Researcher: The starting design is a 73-residue minibinder: PTEVERDMQAVAKNLPEDEWEDAFDKFLLKYPDEMHDLGMQYDPGADPDDLVDMADLAFEFFMEILAELRAQQ

Its target is the HTH-type transcriptional regulator NsrR from Exiguobacterium: MRINVSTDYAIRTLLFAGTHPSRLVTVKEVSEAQRISENHLMKIVWILSKLDLLRTIRGRGGGFKLAKPATQIKVSEVVLQFEKMTHSTDAERSYIGGYAIPYVMDKAYSLFIDSLHSTTLNDLLIIESQKNNKNDVYEKSRSRT

The two are predicted to dock like this:
Amino acid sequence: MRINVSTDYAIRTLLFAGTHPSRLVTVKEVSEAQRISENHLMKIVWILSKLDLLRTIRGRGGGFKLAKPATQIKVSEVVLQFEKMTHSTDAERSYIGGYAIPYVMDKAYSLFIDSLHSTTLNDLLIIESQKNNKNDVYEKSRSRT
Amino acid sequence: PTEVERDMQAVAKNLPEDEWEDAFDKFLLKYPDEMHDLGMQYDPGADPDDLVDMADLAFEFFMEILAELRAQQ
């Protein structure tokens, strides 16, 4: 299963801000580090600010930071905003399977979102830290087999 | 006129149209509540909590307003 580009960028933006909890980060800084266009990122930052996940500070020395602790940011909140299911149109329901297939896919999507319900941004920060440490140890140590 | 209205007039007067999209992105961050209001004004039936849709609706109305301001000059 693949998440869309905006969801991926939103999570990367939150993770970047979460790795710098003692300072503001800028759109340019995240754009360069994550290879996200500044225009796309500005829209994502706005959305995350309206969701109360980022707090923006305007003016010289401005930028953004997490609006609340990473332990209080649910990954499902982000995924739900950016991965909204499209509703079937009347034209799509005018033939056999036009309702049944979207119905089953909506249900599968809901189960996917529910599985993320207990995952926080802090859990993602920990996983990224452990992956980086594991990659360093694995690459420098002999094979386990 | 409000600060956001004055800034939009300045954009319409001083920037070429191919820079208006970049201006919108800056307005999202500078005037976040006003841009949400633009989205709701453009489509009053839209879901105000669908923020991806609100940004798209706000962009469309922003571009229309700039075009109207340019035509008045």
């Amino acid at each position: 299963m693949r998440i869309n580009v905006s969801t991926d960028y939103a999570i990367r933006t939150l993770l970047f801000a979460g790795t710098h909890p003692s300072r503001l980060v800028t759109v340019k800084e995240v754009s360069e580090a994550q290879r996200i266009s500044e225009n796309h990122l500005m829209k994502i930052v706005w959305i995350l600010s309206k969701l109360d996940l980022l707090r923006t500070i305007r003016g010289r020395g401005g930028g953004f930071k997490l609006a609340k602790p990473a332990t209080q940011i649910k990954v499902s909140e982000v995924v739900l905003q950016f991965e909204k299911m499209t509703h079937s149109t009347d034209a799509e329901r005018s033939y056999i399977g036009g309702y049944a297939i979207p119905y089953v896919m909506d249900k599968a999507y809901s189960l996917f979102i529910d599985s993320l319900h207990s995952t926080t941004l802090n859990d993602l920060l920990i996983i990224e830290s452990q992956k980086n440490n594991k990659n360093d140890v694995y690459e420098k140590s002999r094979s386990r087999t | 006129p409000t600060e956001v209205e004055r800034d939009m007039q300045a954009v319409a007067k001083n920037l070429p149209e191919d820079e208006w999209e970049d201006a919108f992105d800056k307005f999202l961050l500078k005037y976040p509540d006003e841009m949400h209001d633009l989205g709701m004004q453009y489509d009053p039936g839209a879901d105000p909590d669908d923020l991806v849709d609100m940004a798209d609706l706000a962009f469309e109305f922003f571009m229309e307003i700039l075009a109207e301001l340019r035509a008045q000059q």

How does the binder sit?

Modeller: Its second, third and fourth helices gather around target Trp46, which meets binder Leu28, Leu29, Pro32, His36, Leu51 and Ala55. Binder Asp33, Asp50 and Asp56 form salt bridges with target Lys50, Lys84 and Lys43, respectively. All structures and outcomes here are computed, with nothing measured in a lab. Each variant carries binder replacements and is compared with the parent, the best design so far.

Researcher: What does Leu51→Val/Val52→Ala do in the fourth helix?

Modeller: Binder Leu51 nestles among target Trp46, Ile47, Lys50, Leu51 and Gln81, while Val52 meets target Phe82. The variant is predicted to bind worse and cannot be placed reliably. Shortening both side chains probably leaves this largely hydrophobic patch underfilled.

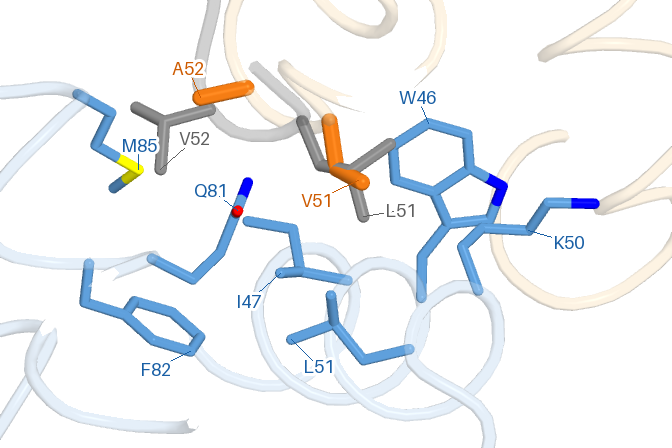
Leu51→Val/Val52→Ala near target Trp46, Ile47 and Phe82, with old side chains gray, new ones orange and target residues blue. Throughout, dashed lines are the polar contacts of just the one model drawn; some don't hold up in repeat predictions, and the text doesn't count them.

Researcher: And Asp22→Met/Met54→Tyr?

Modeller: Asp22, in the second helix, hydrogen-bonds to target Asn39, and Met54, in the fourth, grazes target Trp46. Predicted affinity decreases. No dependable arrangement emerges, but methionine may forfeit the polar contact, or tyrosine may fit poorly beside the tryptophan.

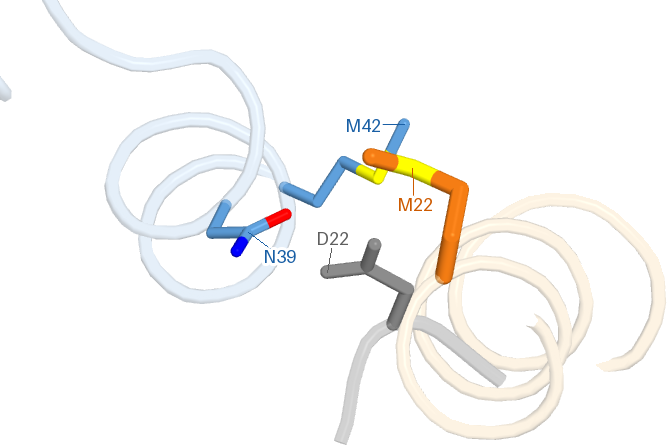
Asp22→Met beside target Asn39 and Met42.

Researcher: How about Leu51→Ser/Met54→Val?

Modeller: Binder Leu51 fills the patch around target Ile47, with Met54 at the edge of target Trp46. This pair is computed to be unfavorable, and its placement is uncertain. A small polar serine seems a poor substitute for leucine in hydrophobic surroundings, though the valine may contribute.

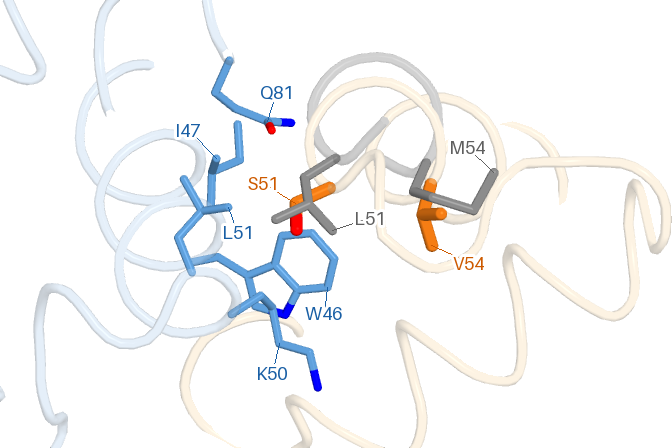
Leu51→Ser/Met54→Val with target Trp46, Ile47 and Lys50.

Researcher: What happens with Asp22→Ser/Asp25→Ile?

Modeller: Both second-helix aspartates contact target Asn39, and Asp25 also rests against target Met42. The replacements are expected to hurt. The modelled complex is too uncertain to show why, but serine might fall short of the asparagine, or branched isoleucine might crowd the helix's approach.

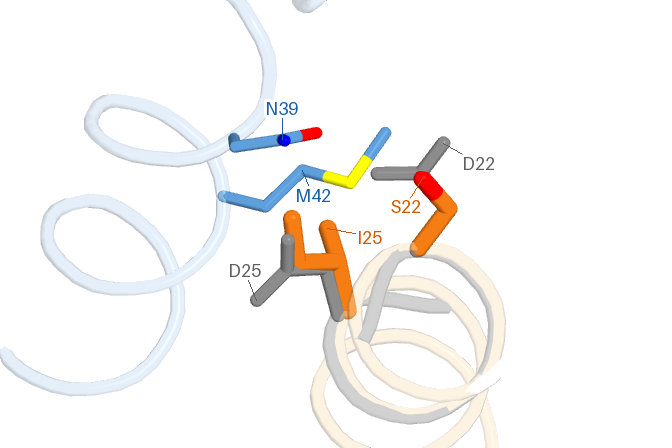
Asp22→Ser/Asp25→Ile laid onto the parent's pose, near target Asn39 and Met42.

Researcher: And Leu29→Val/Asp47→Thr?

Modeller: Leu29, in the second helix, lies against target Met42, Val45 and Trp46, while loop residue Asp47 only brushes target Lys84. The change is predicted to weaken binding, so the starting design remains the parent. There is no clear docking position. Valine's shorter reach and lower helix propensity are plausible causes, although the loop replacement cannot be excluded.

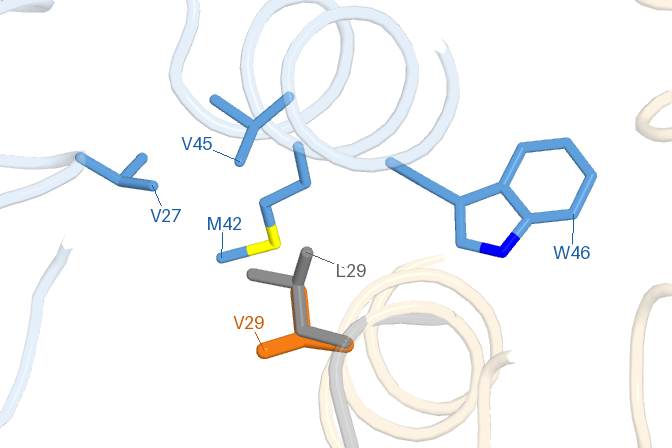
Leu29→Val overlaid on the parent's pose, with target Met42, Val45 and Trp46.

Researcher: What about Asp22→Thr/Met54→Ile?

Modeller: The old contacts are again Asp22's hydrogen bond to target Asn39 and Met54's light touch on target Trp46. Predicted affinity increases, and this becomes the parent. Thr22 only skims the asparagine, while Ile54 settles against the tryptophan. Compact hydrophobic contact with the ring may explain the gain, but neither replacement is assessed alone.

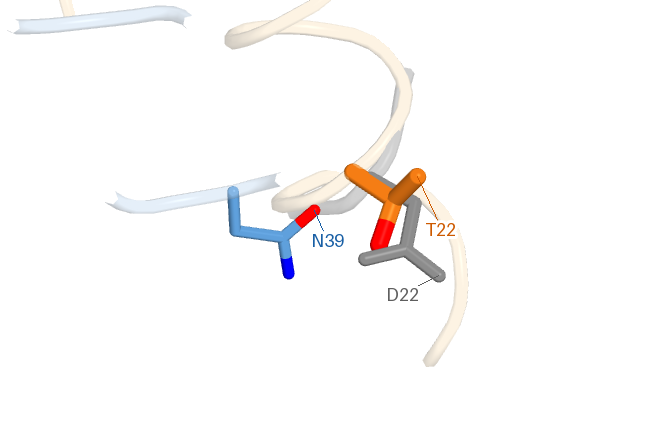
Asp22→Thr beside target Asn39.

Researcher: In the third helix, what does Asp33→Tyr/His36→Lys do?

Modeller: Asp33 forms a salt bridge with target Lys50, and His36 leans on target Trp46 and Lys50. The variant is predicted to bind far worse, with no trustworthy placement. Removing a negative charge and adding a positive one probably turns attraction to that lysine into repulsion.

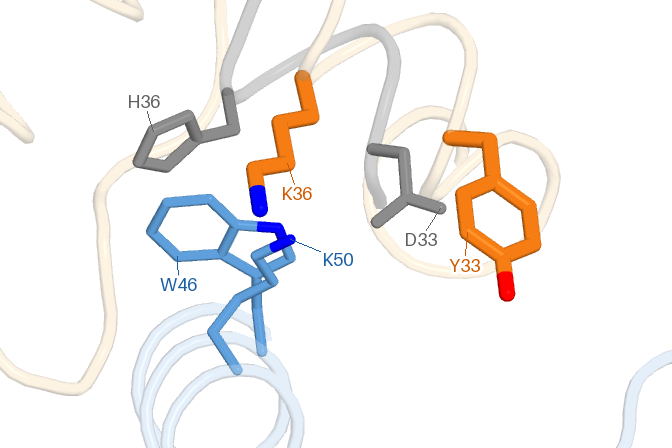
Asp33→Tyr/His36→Lys laid onto the parent's pose, near target Trp46 and Lys50.

Researcher: And Lys30→Glu/Val52→Glu?

Modeller: Lys30, in the second helix, hydrogen-bonds through its backbone to target Arg58, and Val52 touches target Phe82. The pair is computed to be favorable and is carried forward. Both contacts persist, so they do not readily explain the gain. Glutamate at 52 may suit the edge of the patch, offering carbon atoms to the ring while its charged tip reaches polar surroundings.

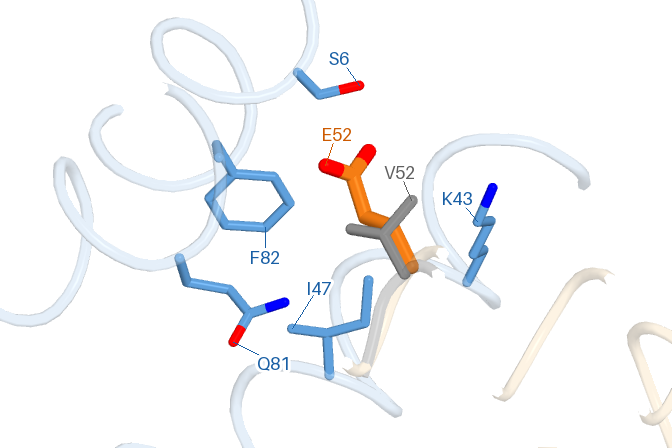
Val52→Glu with target Ser6, Ile47 and Phe82.

Researcher: How does Asp25→Gly/Phe59→Glu fare?

Modeller: Asp25 sits against target Asn39 and Met42, while Phe59, in the fourth helix, has no consistent partner. This is predicted to strengthen binding, and both replacements are kept. Glu59 forms a salt bridge with target Lys43, and Gly25 scarcely reaches target Met42. Binder Glu21, Phe24 and Asp50 gain contacts with target Asn39, Lys43 and Lys84, respectively, while binder Lys26 eases off target Met42. The added charge pair and the room left by glycine could both matter.

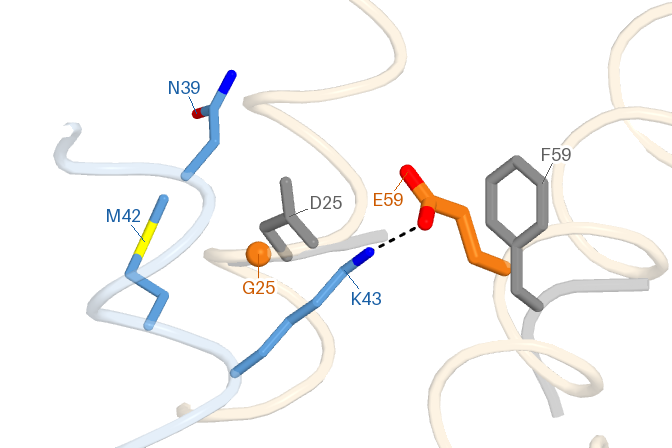
Asp25→Gly/Phe59→Glu near target Asn39, Met42 and Lys43.

Researcher: What about Phe24→Leu/Glu59→Pro?

Modeller: Both old residues engage target Lys43, Phe24 through packing and Glu59 through charge. Predicted affinity decreases sharply. Leu24 makes no lasting contact, Pro59 hardly reaches the lysine, and binder Glu30 loses its backbone bond to target Arg58. Besides giving up the salt bridge, proline probably distorts the fourth helix.

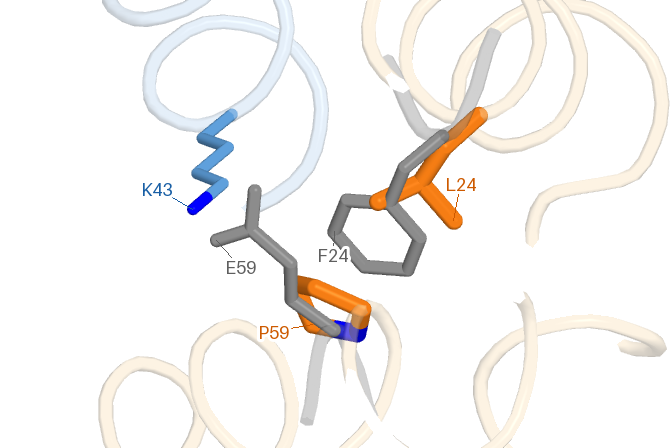
Phe24→Leu/Glu59→Pro around target Lys43.

Researcher: And Leu51→Ala/Asp56→Ser?

Modeller: Binder Leu51 occupies the hydrophobic patch, and nearby Asp56 pairs with target Lys43. The result is computed to be strongly unfavorable. Ala51 still meets target Trp46, Ile47 and Lys50 but misses target Leu51 and Gln81, and Ser56 has no steady partner. The binder shifts, losing packing against target Asn39, Lys84 and Phe82. The leucine and the salt bridge may together hold it in register.

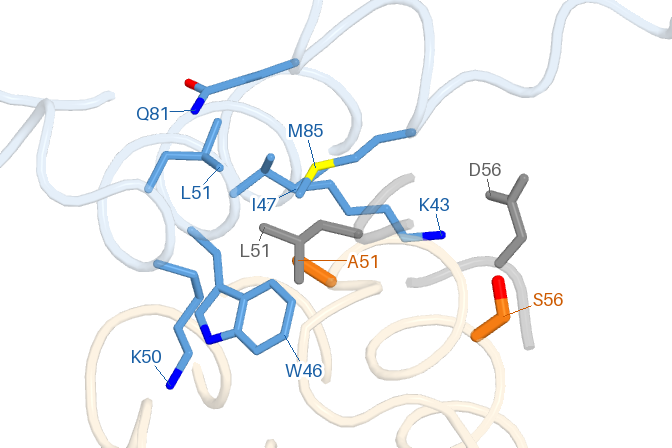
Leu51→Ala/Asp56→Ser with target Lys43, Trp46, Ile47 and Gln81.

Researcher: What does Glu30→Lys/Asp50→Gln do?

Modeller: Glu30's backbone bonds to target Arg58, and loop residue Asp50 lies against target Lys84 in a salt bridge. This variant is predicted to bind better and becomes the parent. The restored Lys30 keeps the backbone bond, while Gln50 only grazes target Gln81 and Lys84. With a salt bridge gone, the contacts do not explain the improvement.

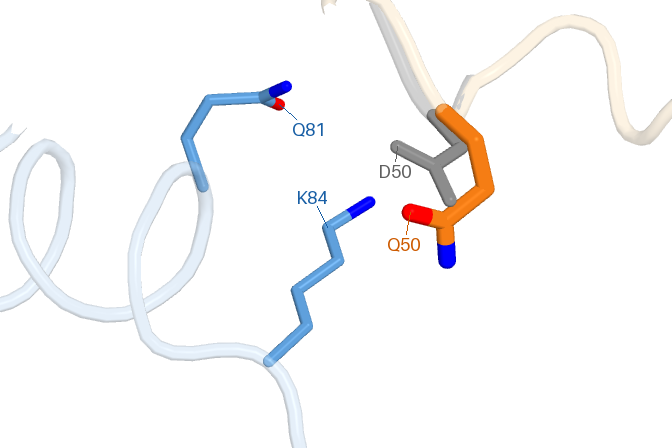
Asp50→Gln beside target Gln81 and Lys84.

Researcher: How about Lys26→Tyr/Ile54→Arg?

Modeller: Lys26, in the second helix, lightly touches target Met42, and Ile54 rests on target Trp46. These replacements are expected to hurt a great deal, and the binder's position becomes uncertain. A long charged arginine may spoil the packing at the tryptophan, or tyrosine may crowd the methionine.

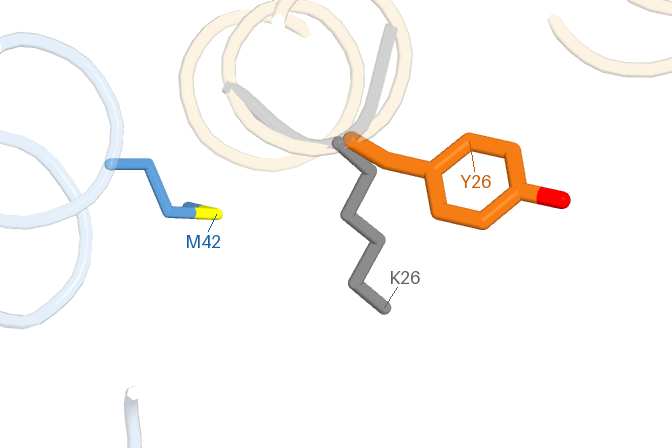
Lys26→Tyr overlaid on the parent's pose, near target Met42.

Researcher: And Leu29→Tyr/Ala55→Leu?

Modeller: Leu29 covers target Met42, Val45 and Trp46, and Ala55 meets that tryptophan from the fourth helix. Predicted affinity decreases. Tyr29 instead contacts target Thr56 and hydrogen-bonds to the backbone of target Ile57 and Gly63, while Leu55 touches target Lys43, Trp46 and Ile47. Binder Gln50 gains a hydrogen bond to target Lys84, but Glu52 loses contacts with target Ser6 and Ile47, and Ile54 leaves the tryptophan. The larger side chains seem to add contacts at the expense of better ones.

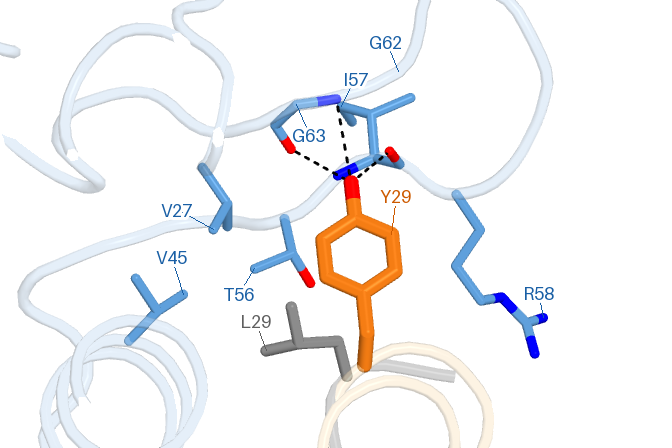
Leu29→Tyr among target Val45, Thr56, Ile57 and Gly63.

Researcher: What happens with Pro32→Gln/Glu59→Gly?

Modeller: Pro32, in the third helix, hydrogen-bonds through its backbone to target Trp46, and Glu59 pairs with target Lys43. Predicted affinity is about the same, so the parent stays. Gln32 keeps the backbone bond, lies against the tryptophan and hydrogen-bonds to target Ser49 and Thr56. Binder Lys30 and Ala55 gain packing against target Arg58 and Lys43, respectively, but that lysine loses its contacts with binder positions 24 and 59. Gains and losses may cancel.

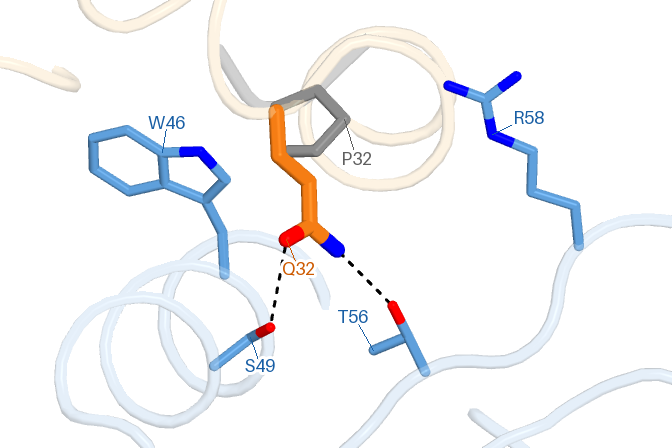
Pro32→Gln with target Trp46, Ser49, Thr56 and Arg58.

Researcher: And Pro1→Met/Gln50→Asp?

Modeller: Pro1, at the binder's tip, has no regular target contact, and Gln50 skims target Gln81 and Lys84. The pair is computed to be roughly neutral and is not kept. Met1 stays unengaged, while Asp50 regains the salt bridge to target Lys84. That bridge seems worth little, perhaps because water competes for both charges.

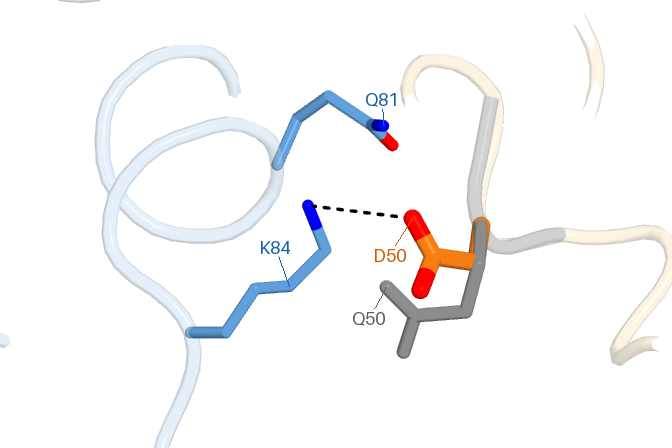
Gln50→Asp beside target Gln81 and Lys84.

Researcher: What about Gly25→Ile/Glu52→Val?

Modeller: Gly25 just brushes target Met42, while Glu52 hydrogen-bonds to target Ser6 and lies along target Ile47 and Phe82. The change is predicted to weaken binding greatly, leaving no reliable arrangement. Valine cannot make that hydrogen bond, and isoleucine may be too bulky at 25, consistent with the earlier variant containing it. The two effects cannot be separated.

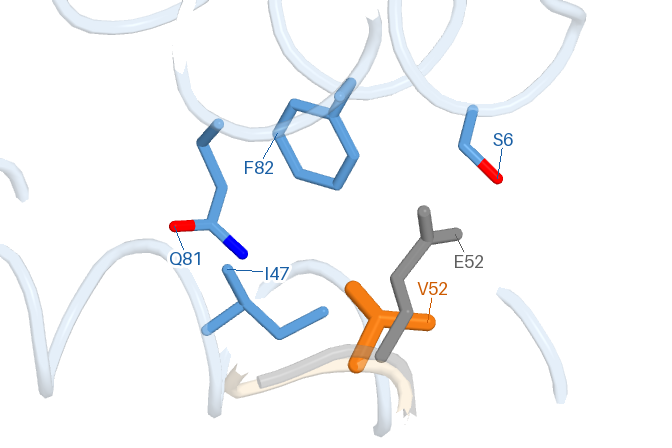
Glu52→Val laid onto the parent's pose, near target Ser6, Ile47 and Phe82.

Researcher: Which design is best overall?

Modeller: The one carrying Asp22→Thr/Asp25→Gly/Asp50→Gln/Val52→Glu/Met54→Ile/Phe59→Glu: PTEVERDMQAVAKNLPEDEWETAFGKFLLKYPDEMHDLGMQYDPGADPDQLEDIADLAEEFFMEILAELRAQQ

It is predicted to bind far better than the start, with a confidently modelled interface.

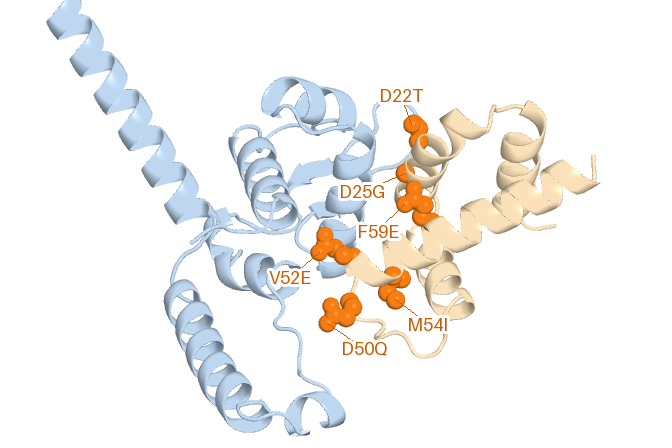
The whole final complex, with the target pale blue, the binder pale orange and side chains that differ from the start as orange spheres.

Researcher: What does this target want from a binder?

Modeller: The predictions favor a closely fitted hydrophobic core around target Trp46 and its neighbors, built from binder leucines at 28, 29 and 51, isoleucine at 54 and a small alanine at 55, with His36 alongside. They also favor acids at binder 33 and 59 facing target Lys50 and Lys43, with binder Phe24 against the latter. At the rim, binder Glu52 combines packing with a hydrogen bond to target Ser6, Thr22 hydrogen-bonds to target Asn39 in the final model, and Gly25 leaves room near target Met42. Binder positions 30 and 32 bond through the backbone and appear more tolerant, and a salt bridge to target Lys84 seems optional.

Because the replacements come in pairs, these individual preferences are inferences. On the binder, the predictions argue against shrinking Leu29 or Leu51, placing bulkier side chains at 25, 26, 29 or 55, using tyrosine or arginine at 54, putting proline in the fourth helix, and trading negative for positive charge opposite target Lys50.